# A minibinder against carbon monoxide dehydrogenase subunit G

The starting design is a 79-residue minibinder that lays two helices against its target, carbon monoxide dehydrogenase subunit G. All structures and binding outcomes here come from computation, not experiment.

Target sequence: MVNVTRSFPVRVDHERALNYLRDFGNATQWDPGTVSCDRIGDATAPVEIGSRWHNTSKLLFVTTELTYELREESPTRLLFVGTNKTATSYDDITVEPSGSGTSRVTYHAKVEFNGAAKLSDPLMALIFRKLAKETVAKLTATLEGLT

Starting design: DDDVEVDLDDPEAEEELRRELIRVGTIVVILSLIGLYLVYELAKNDSGVSKEAIAEMYADNIYAFTFGVAGIILAFMDN

Modelled complex:
Amino acid sequence: MVNVTRSFPVRVDHERALNYLRDFGNATQWDPGTVSCDRIGDATAPVEIGSRWHNTSKLLFVTTELTYELREESPTRLLFVGTNKTATSYDDITVEPSGSGTSRVTYHAKVEFNGAAKLSDPLMALIFRKLAKETVAKLTATLEGLT
Amino acid sequence: DDDVEVDLDDPEAEEELRRELIRVGTIVVILSLIGLYLVYELAKNDSGVSKEAIAEMYADNIYAFTFGVAGIILAFMDN
Repeated sequence: MVNVTRSFPVRVDHERALNYLRDFGNATQWDPGTVSCDRIGDATAPVEIGSRWHNTSKLLFVTTELTYELREESPTRLLFVGTNKTATSYDDITVEPSGSGTSRVTYHAKVEFNGAAKLSDPLMALIFRKLAKETVAKLTATLEGLT
Repeated sequence: DDDVEVDLDDPEAEEELRRELIRVGTIVVILSLIGLYLVYELAKNDSGVSKEAIAEMYADNIYAFTFGVAGIILAFMDN
């Protein structure tokens, strides 16, 4: 099992940040690895718990597809769960107000690999650490661009 | 179960991460190649393992090899 947590400030109101992030299709704008993230079913329907996206992500020459679902939602938290044959991915995002139109994002990424793919866990943890800096920077810039 | 918190401005932590990517990536590449050889032997020797199970074993080792190579390449990239 692979776990990575990042906590960082953003200069945007928490409700605005969460309203943006709850549409997981927006991941193409803030996640450097996401190539496409398309709503499954009726794309004109409001996003709600149980809404799903077909996500295609790329790391160098490696392409991965997952089906993501918005599993949990609260006034300060979103949980997306992505699945394919090899892995289950959890993107647990908390955005809490920190005063004066600013917020603190806590992003907990967890991945569980199946079968022999679990042998890759130590490597994948290192890979996620290597990629985290770029993702935090892009997510911060994207969220602050909402104002 | 590892919660990893990265200090984004610590150059010693960044260098350690690079060394670990190379070390662990190399180990994964080697183990995946051994795994591919073992699956080949199972398939060749009519081991009674289903064709579907053999295909999954190949796929698992190919994924491990691919990510091992990717990890080594990432070690030499700026972030």

The binder's first helix sets Leu17, Glu20, Leu21, Val24 and Val28 against a helical stretch of the target that includes Leu123, Leu126, Ile127 and Lys130. Its second helix uses Thr66, Phe67, Val69, Ala70, Ile73 and Leu74 to cover a hydrophobic target loop and its flanks, Leu59 to Val62, while also reaching the helical stretch. Each mutant is made from the running best and compared with it, beginning with this design.

## Around target Leu123 and Ile127

As a variant of the starting design, L74E is predicted to be a far weaker binder. Binder Leu74, on the second helix, rests against target Leu59, Leu60 and Ile127, whereas the mutant has no reliably modelled position on the target. Burying a carboxylate among these side chains would strip away its water without supplying a partner, which probably explains the loss.

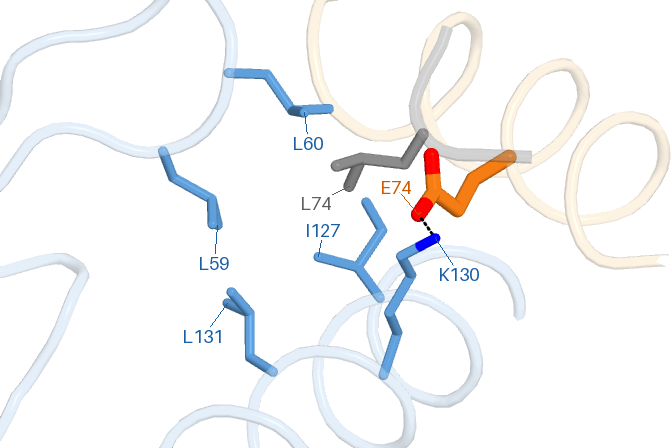
L74E is shown beside target Leu59, Leu60 and Ile127, with the old side chain gray, the new one orange and target residues blue. These views use one predicted model apiece and draw its polar contacts as dashes; the text follows the consensus of the predictions, so the two can differ.

After L21Y and I73F together, predicted binding is greatly reduced. Binder Leu21, on the first helix, meets target Leu126, Ile127 and Lys130, while binder Ile73, on the second, meets target Leu60. The mutant cannot be placed with confidence. The larger rings may crowd the interface, though this pair alone cannot show which is responsible.

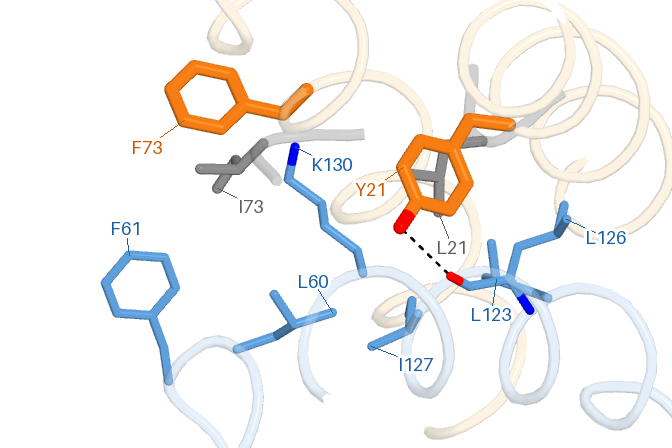
L21Y and I73F are shown with target Leu60, Phe61, Leu126, Ile127 and Lys130.

With G25I, predicted binding goes down sharply. Binder Gly25, on the first helix, only grazes target Leu123, and the isoleucine mutant yields no dependable complex. A glycine with little contact can look like a vacancy, but here it may be what lets the helix come close.

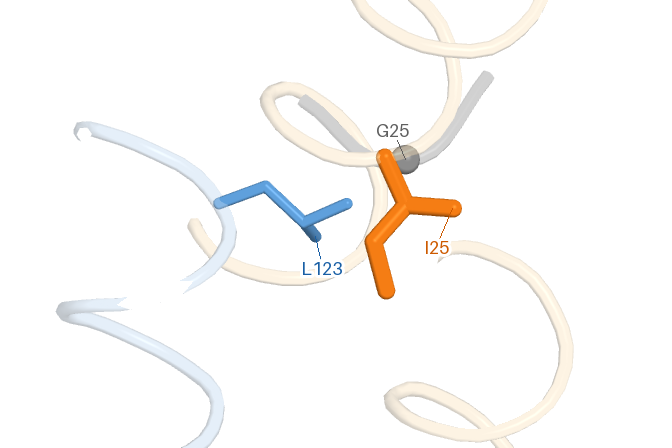
G25I is shown near target Leu123, with the mutant laid onto the earlier design's pose.

If the binder undergoes G71A, its complex is expected to form about as readily. On the second helix, Gly71 hardly reaches target Leu123 and Ile127, and alanine rests against both. However, binder Ala70 loses contact with target Phe61, so gain and loss may cancel. The starting design remains the running best.

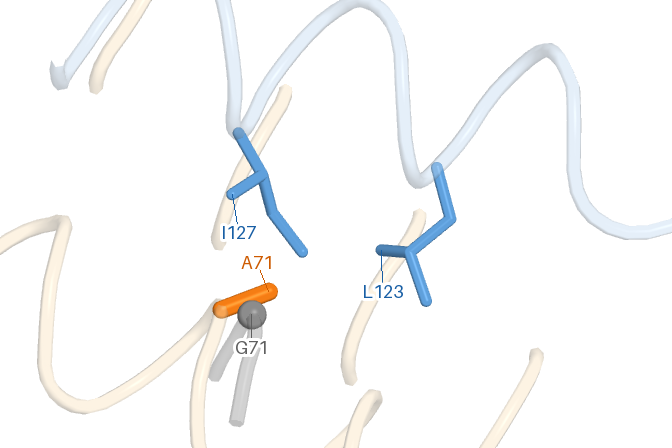
G71A is shown next to target Leu123 and Ile127.

## The binder's amino-terminal loop

The L8D mutant is predicted to be a stronger binder. Binder Leu8 lies against target Lys133, while aspartate keeps no steady contact. Elsewhere, binder Leu74 gains target Leu131, and binder Ala70 loses target Phe61. These contacts do not clearly explain the gain, although an acidic group may suit a loop near lysine better than leucine does. L8D is carried forward.

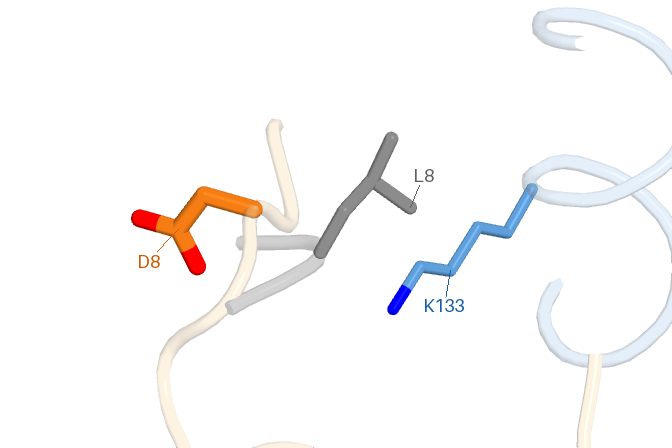
L8D is shown with target Lys133.

After D2Q, modelled binding is essentially unchanged. Binder Asp2 merely brushes target Asn3, and glutamine finds no lasting partner, so there seems to be little at stake here. Asp2 stays.

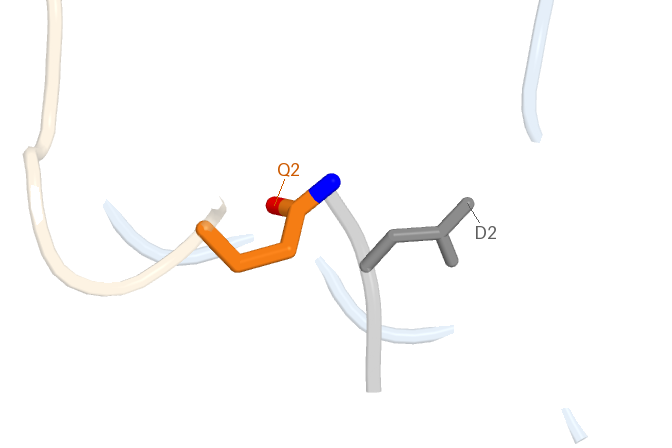
D2Q is shown with the old binder laid onto the new pose and no target residue near enough to draw.

## Along both binder helices

With A64F, predicted binding goes up greatly. Binder Ala64, on the second helix, has no steady contact, but phenylalanine reaches target Leu119 and Ser120. Neighbouring binder Tyr63 also settles against target Ala117 and Ser120, hydrogen bonding to the serine. The ring appears to span a gap that a methyl group cannot, extending the buried surface. This mutant becomes the running best.

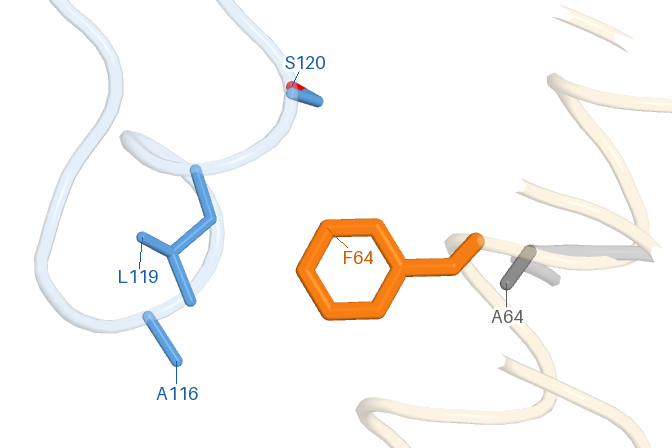
A64F is shown with target Ala116, Leu119 and Ser120.

If the binder takes both L21V and L74V, the complex is predicted to form far less readily. Both leucines touch target Ile127, and between them they also cover target Leu59, Leu60, Leu126, Lys130 and Leu131. No trustworthy arrangement emerges with the valines. Valine is hydrophobic too, but its shorter reach and lower helix propensity may matter at either site.

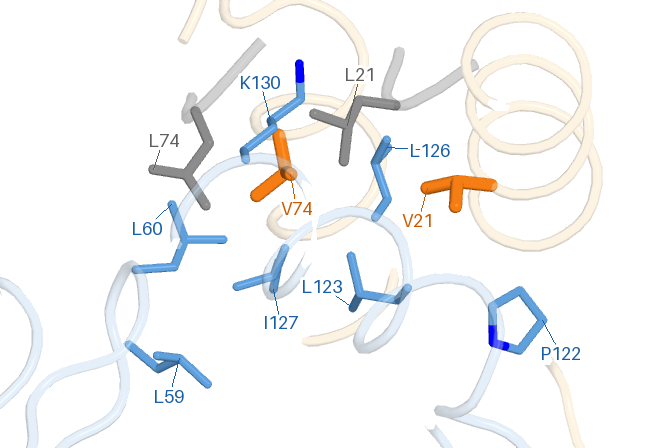
L21V and L74V are shown with target Leu59, Leu60, Leu126, Ile127 and Lys130.

The mutant combining E20W and F67D is a far weaker binder in the prediction. Binder Glu20 leans on target Leu126, and binder Phe67 on target Val62 and Met124; the mutant's placement is too uncertain to assign new contacts. Putting a charge where the ring meets hydrophobic surface is a plausible cause, but the tryptophan may contribute.

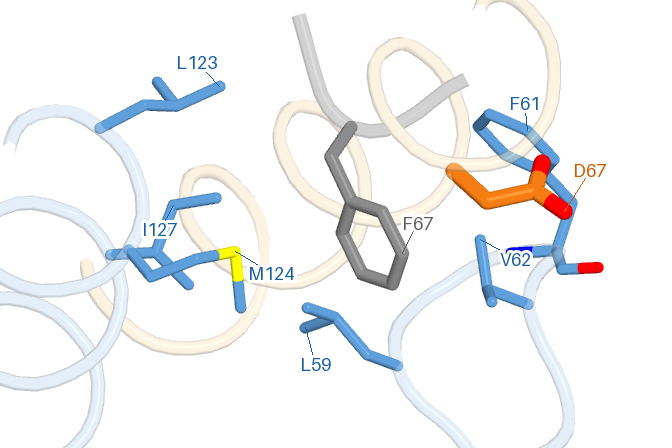
F67D is shown near target Val62, Met124 and Ile127, with the mutant laid onto the earlier design's pose.

## The target's Phe61 loop and the helical surface beside it

After T66Y, computed binding is much reduced. Binder Thr66 touches target Phe61, and tyrosine adds target Val62. Binder Phe67 and Ala70 gain target Leu59, and binder Phe64 gains target Ala117. Yet binder Tyr63 loses its hold on target Ala117 and Ser120, including the hydrogen bond. The bulky ring may shift the helix into a poorer fit despite the added contacts, and Thr66 stays.

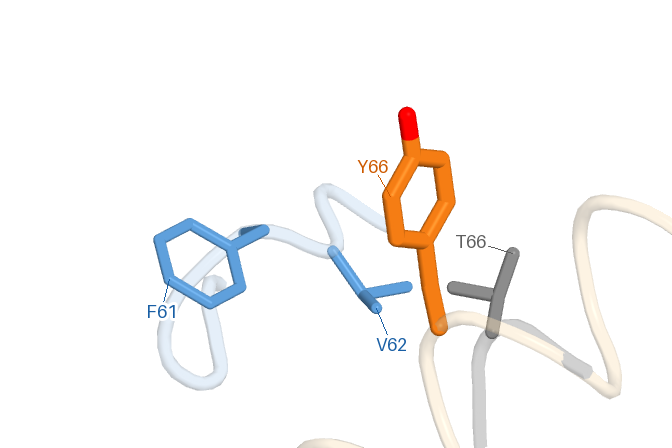
T66Y is shown beside target Phe61 and Val62.

With V28Y and A70I together, predicted binding goes up. Binder Val28 touches only target Leu123, whereas tyrosine also covers target Leu119 and Ser120 and hydrogen bonds to the Leu119 backbone. Binder Ala70 touches only target Phe61, whereas isoleucine spans target Leu59 through Val62. Both larger side chains plausibly fill spare room, though this mutant cannot separate their effects. Both join the running best.

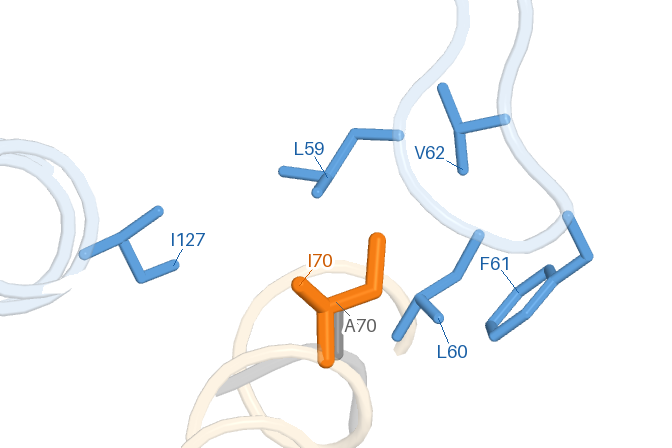
A70I is shown with target Leu59, Leu60, Phe61 and Val62.

## The first helix against target Leu126 to Lys133

With E14D in the binder, the complex is expected to form about as readily as before. Binder Glu14 scarcely reaches target Lys133, while aspartate makes a salt bridge with it. Meanwhile, binder Asn79 loses a hydrogen bond to target Lys130. That trade, or competition from water, may explain why the salt bridge brings no clear benefit. Glu14 is retained.

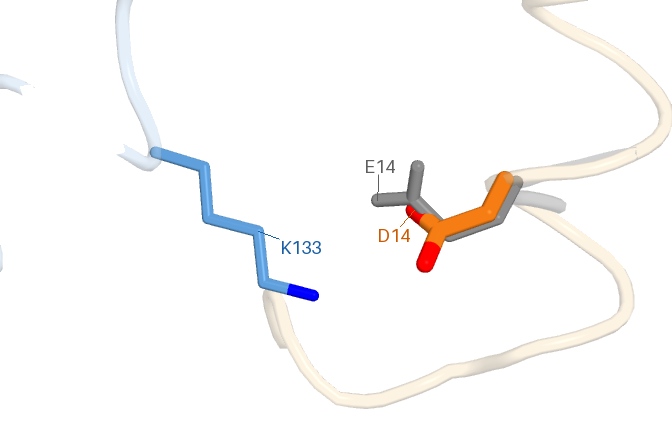
E14D is shown with target Lys133.

As a variant of the running best, L17A with I73Y is predicted to be a weaker binder. Binder Leu17 lies across target Leu126, Arg129 and Lys130, and alanine gives up all of them. Tyrosine at binder position 73 still touches target Leu60, but nearby binder Val69 and Met77 lose target Phe61 and Leu60, respectively. Binder Leu21 also loses target Ile127. Either substitution could be loosening the fit.

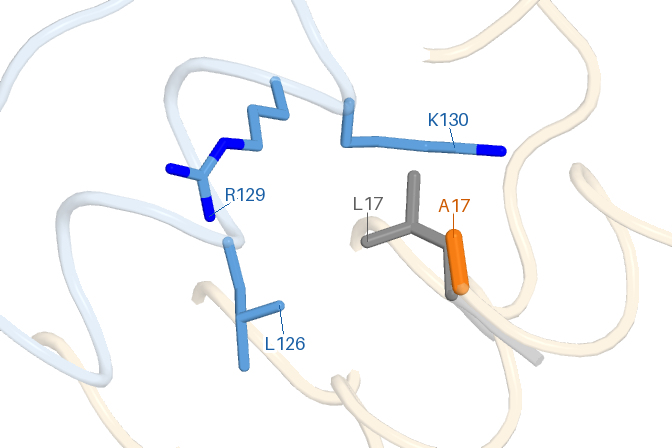
L17A is shown with target Leu126, Arg129 and Lys130.

After L21F, predicted binding is greatly reduced. Phenylalanine keeps the leucine's contacts with target Leu126, Ile127 and Lys130 and adds target Leu123. Farther away, binder Tyr28 loses its packing against target Leu119 and Ser120, and binder Tyr63 loses target Ala117. The ring may act as a wedge that unsettles that end of the interface.

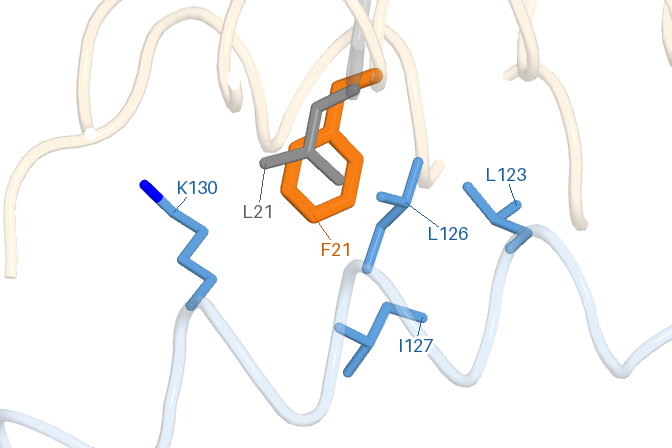
L21F is shown among target Leu123, Leu126, Ile127 and Lys130.

With L21Y alone, modelled binding falls steeply. Tyrosine hydrogen bonds to the backbone of target Leu126 but lacks the leucine's contact with target Ile127. Binder Leu17 loses target Leu126 and Lys130, and binder Leu74 exchanges target Leu59 for Lys130. Together with the phenylalanine mutant, and less directly the valine pair, this suggests a site closely fitted to leucine. Leu21 stays.

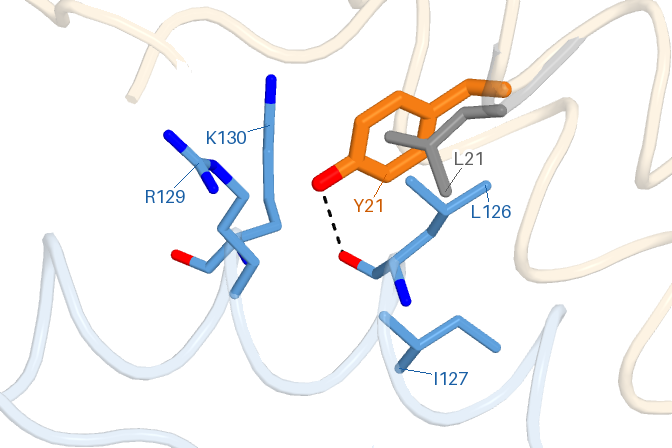
L21Y is shown with target Leu126, Ile127, Arg129 and Lys130.

## The patch around target Ser120 and the interface edges

If the binder undergoes Y28L, its complex is predicted to form less readily. Leucine keeps target Leu123 but gives up the tyrosine's contacts with target Leu119 and Ser120, including the backbone hydrogen bond. Binder Tyr63 also stops packing against target Ser120. This supports a contribution from Tyr28 itself, whether through its reach, its hydroxyl or both, and the tyrosine stays.

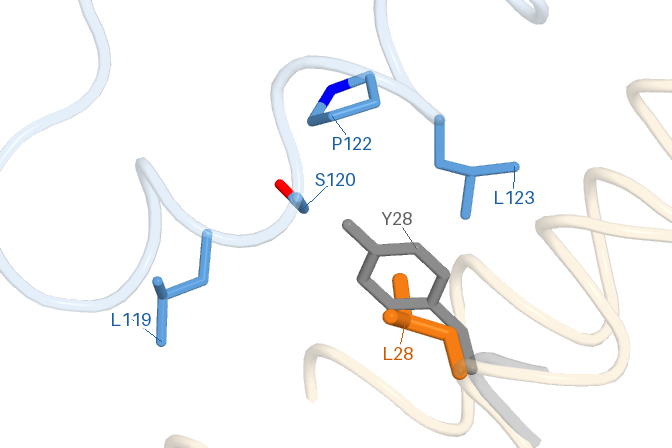
Y28L is shown with target Leu119, Ser120 and Leu123.

The mutant carrying F64Y and V69L is predicted to be about as effective a binder as the running best. Tyrosine at position 64 keeps target Leu119, loses target Ser120 and hydrogen bonds to the backbone of target Ala116. At binder position 69, leucine only skims target Phe61, against which valine rests. These small exchanges may balance, and neither substitution is kept.

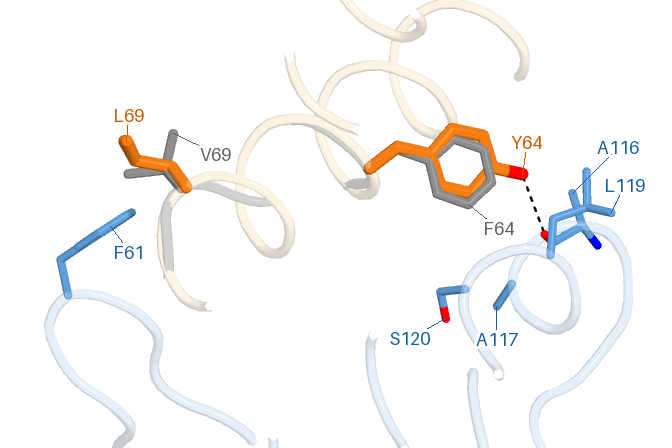
F64Y and V69L are shown with target Phe61, Ala116, Leu119 and Ser120.

After V24L and M77Q, computed binding is about the same. Binder Val24 touches target Leu123 and Leu126, and leucine adds target Pro122. In the binder's carboxy-terminal loop, glutamine loses the contact of Met77 with target Leu60 but preserves its backbone hydrogen bond to target Lys130. Both sites may be tolerant, or their effects may offset each other. The running best is unchanged.

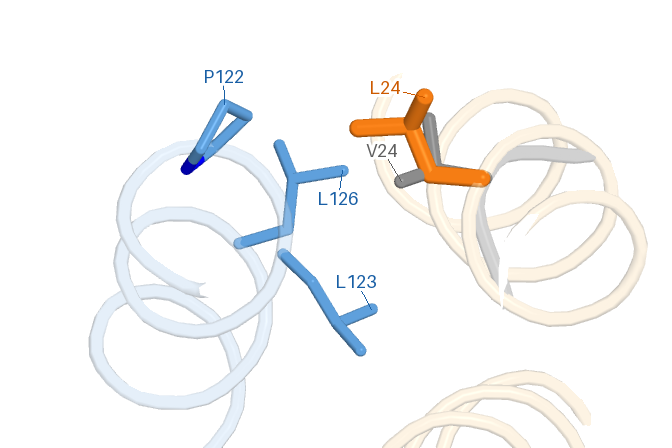
V24L is shown beside target Pro122, Leu123 and Leu126.

With Y63F, predicted binding stays roughly put. Phenylalanine cannot make the hydrogen bond from binder Tyr63 to target Ser120, but it still lies against target Ala117 and Ser120 and adds target Thr86 and Phe113. The hydroxyl seems dispensable, perhaps because the extra packing compensates. Tyr63 is retained.

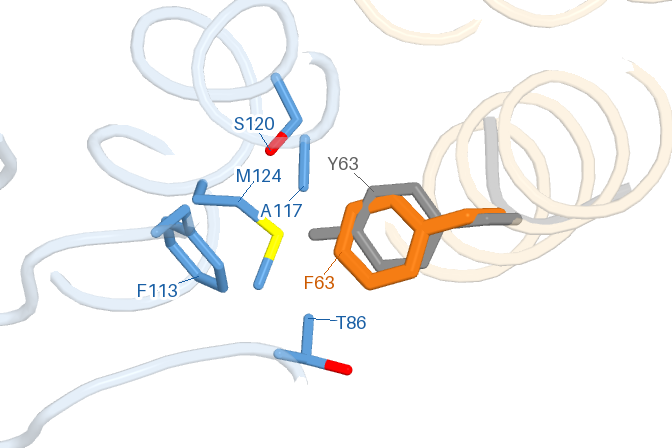
Y63F is shown with target Thr86, Phe113, Ala117 and Ser120.

## The whole interface

The best design overall carries L8D, V28Y, A64F and A70I, and is predicted to bind far more strongly than the start.

Final design: DDDVEVDDDDPEAEEELRRELIRVGTIYVILSLIGLYLVYELAKNDSGVSKEAIAEMYADNIYFFTFGVIGIILAFMDN

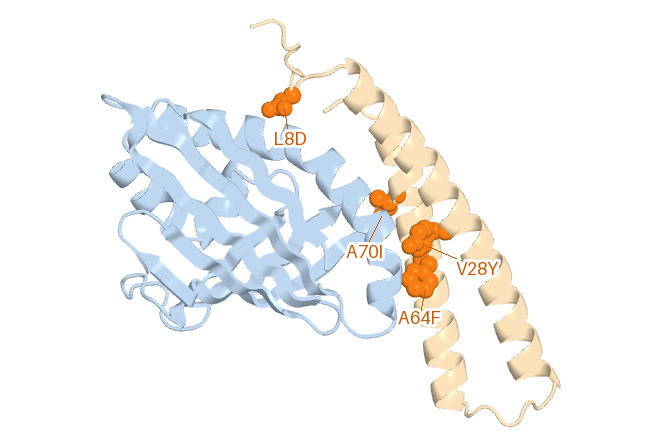
The final complex is shown with the target pale blue, the binder pale orange and the side chains that differ from the start as orange spheres.

The predictions favor a closely fitted hydrophobic centre, with binder Leu21 and Leu74 against target Ile127. Binder Leu17 and Phe67 extend that surface along the target's helical stretch, and binder Ile70 and Ile73 cover its loop, although the evidence for these positions comes only from paired substitutions.

Near target Leu119 and Ser120, the predictions favor aromatic side chains: tyrosine at binder position 28, and phenylalanine or tyrosine at 63 and probably also at 64. In the binder's amino-terminal loop, they prefer aspartate to leucine at position 8.

They disfavor negative charge at binder position 74 and possibly 67, aromatic rings at 21, shortening both central leucines to valine, and bulky replacements for Gly25 or Thr66. An added hydrogen bond or salt bridge does not by itself ensure better predicted binding. Larger side chains appear to help where they reach uncovered target surface without disturbing the packing already in place.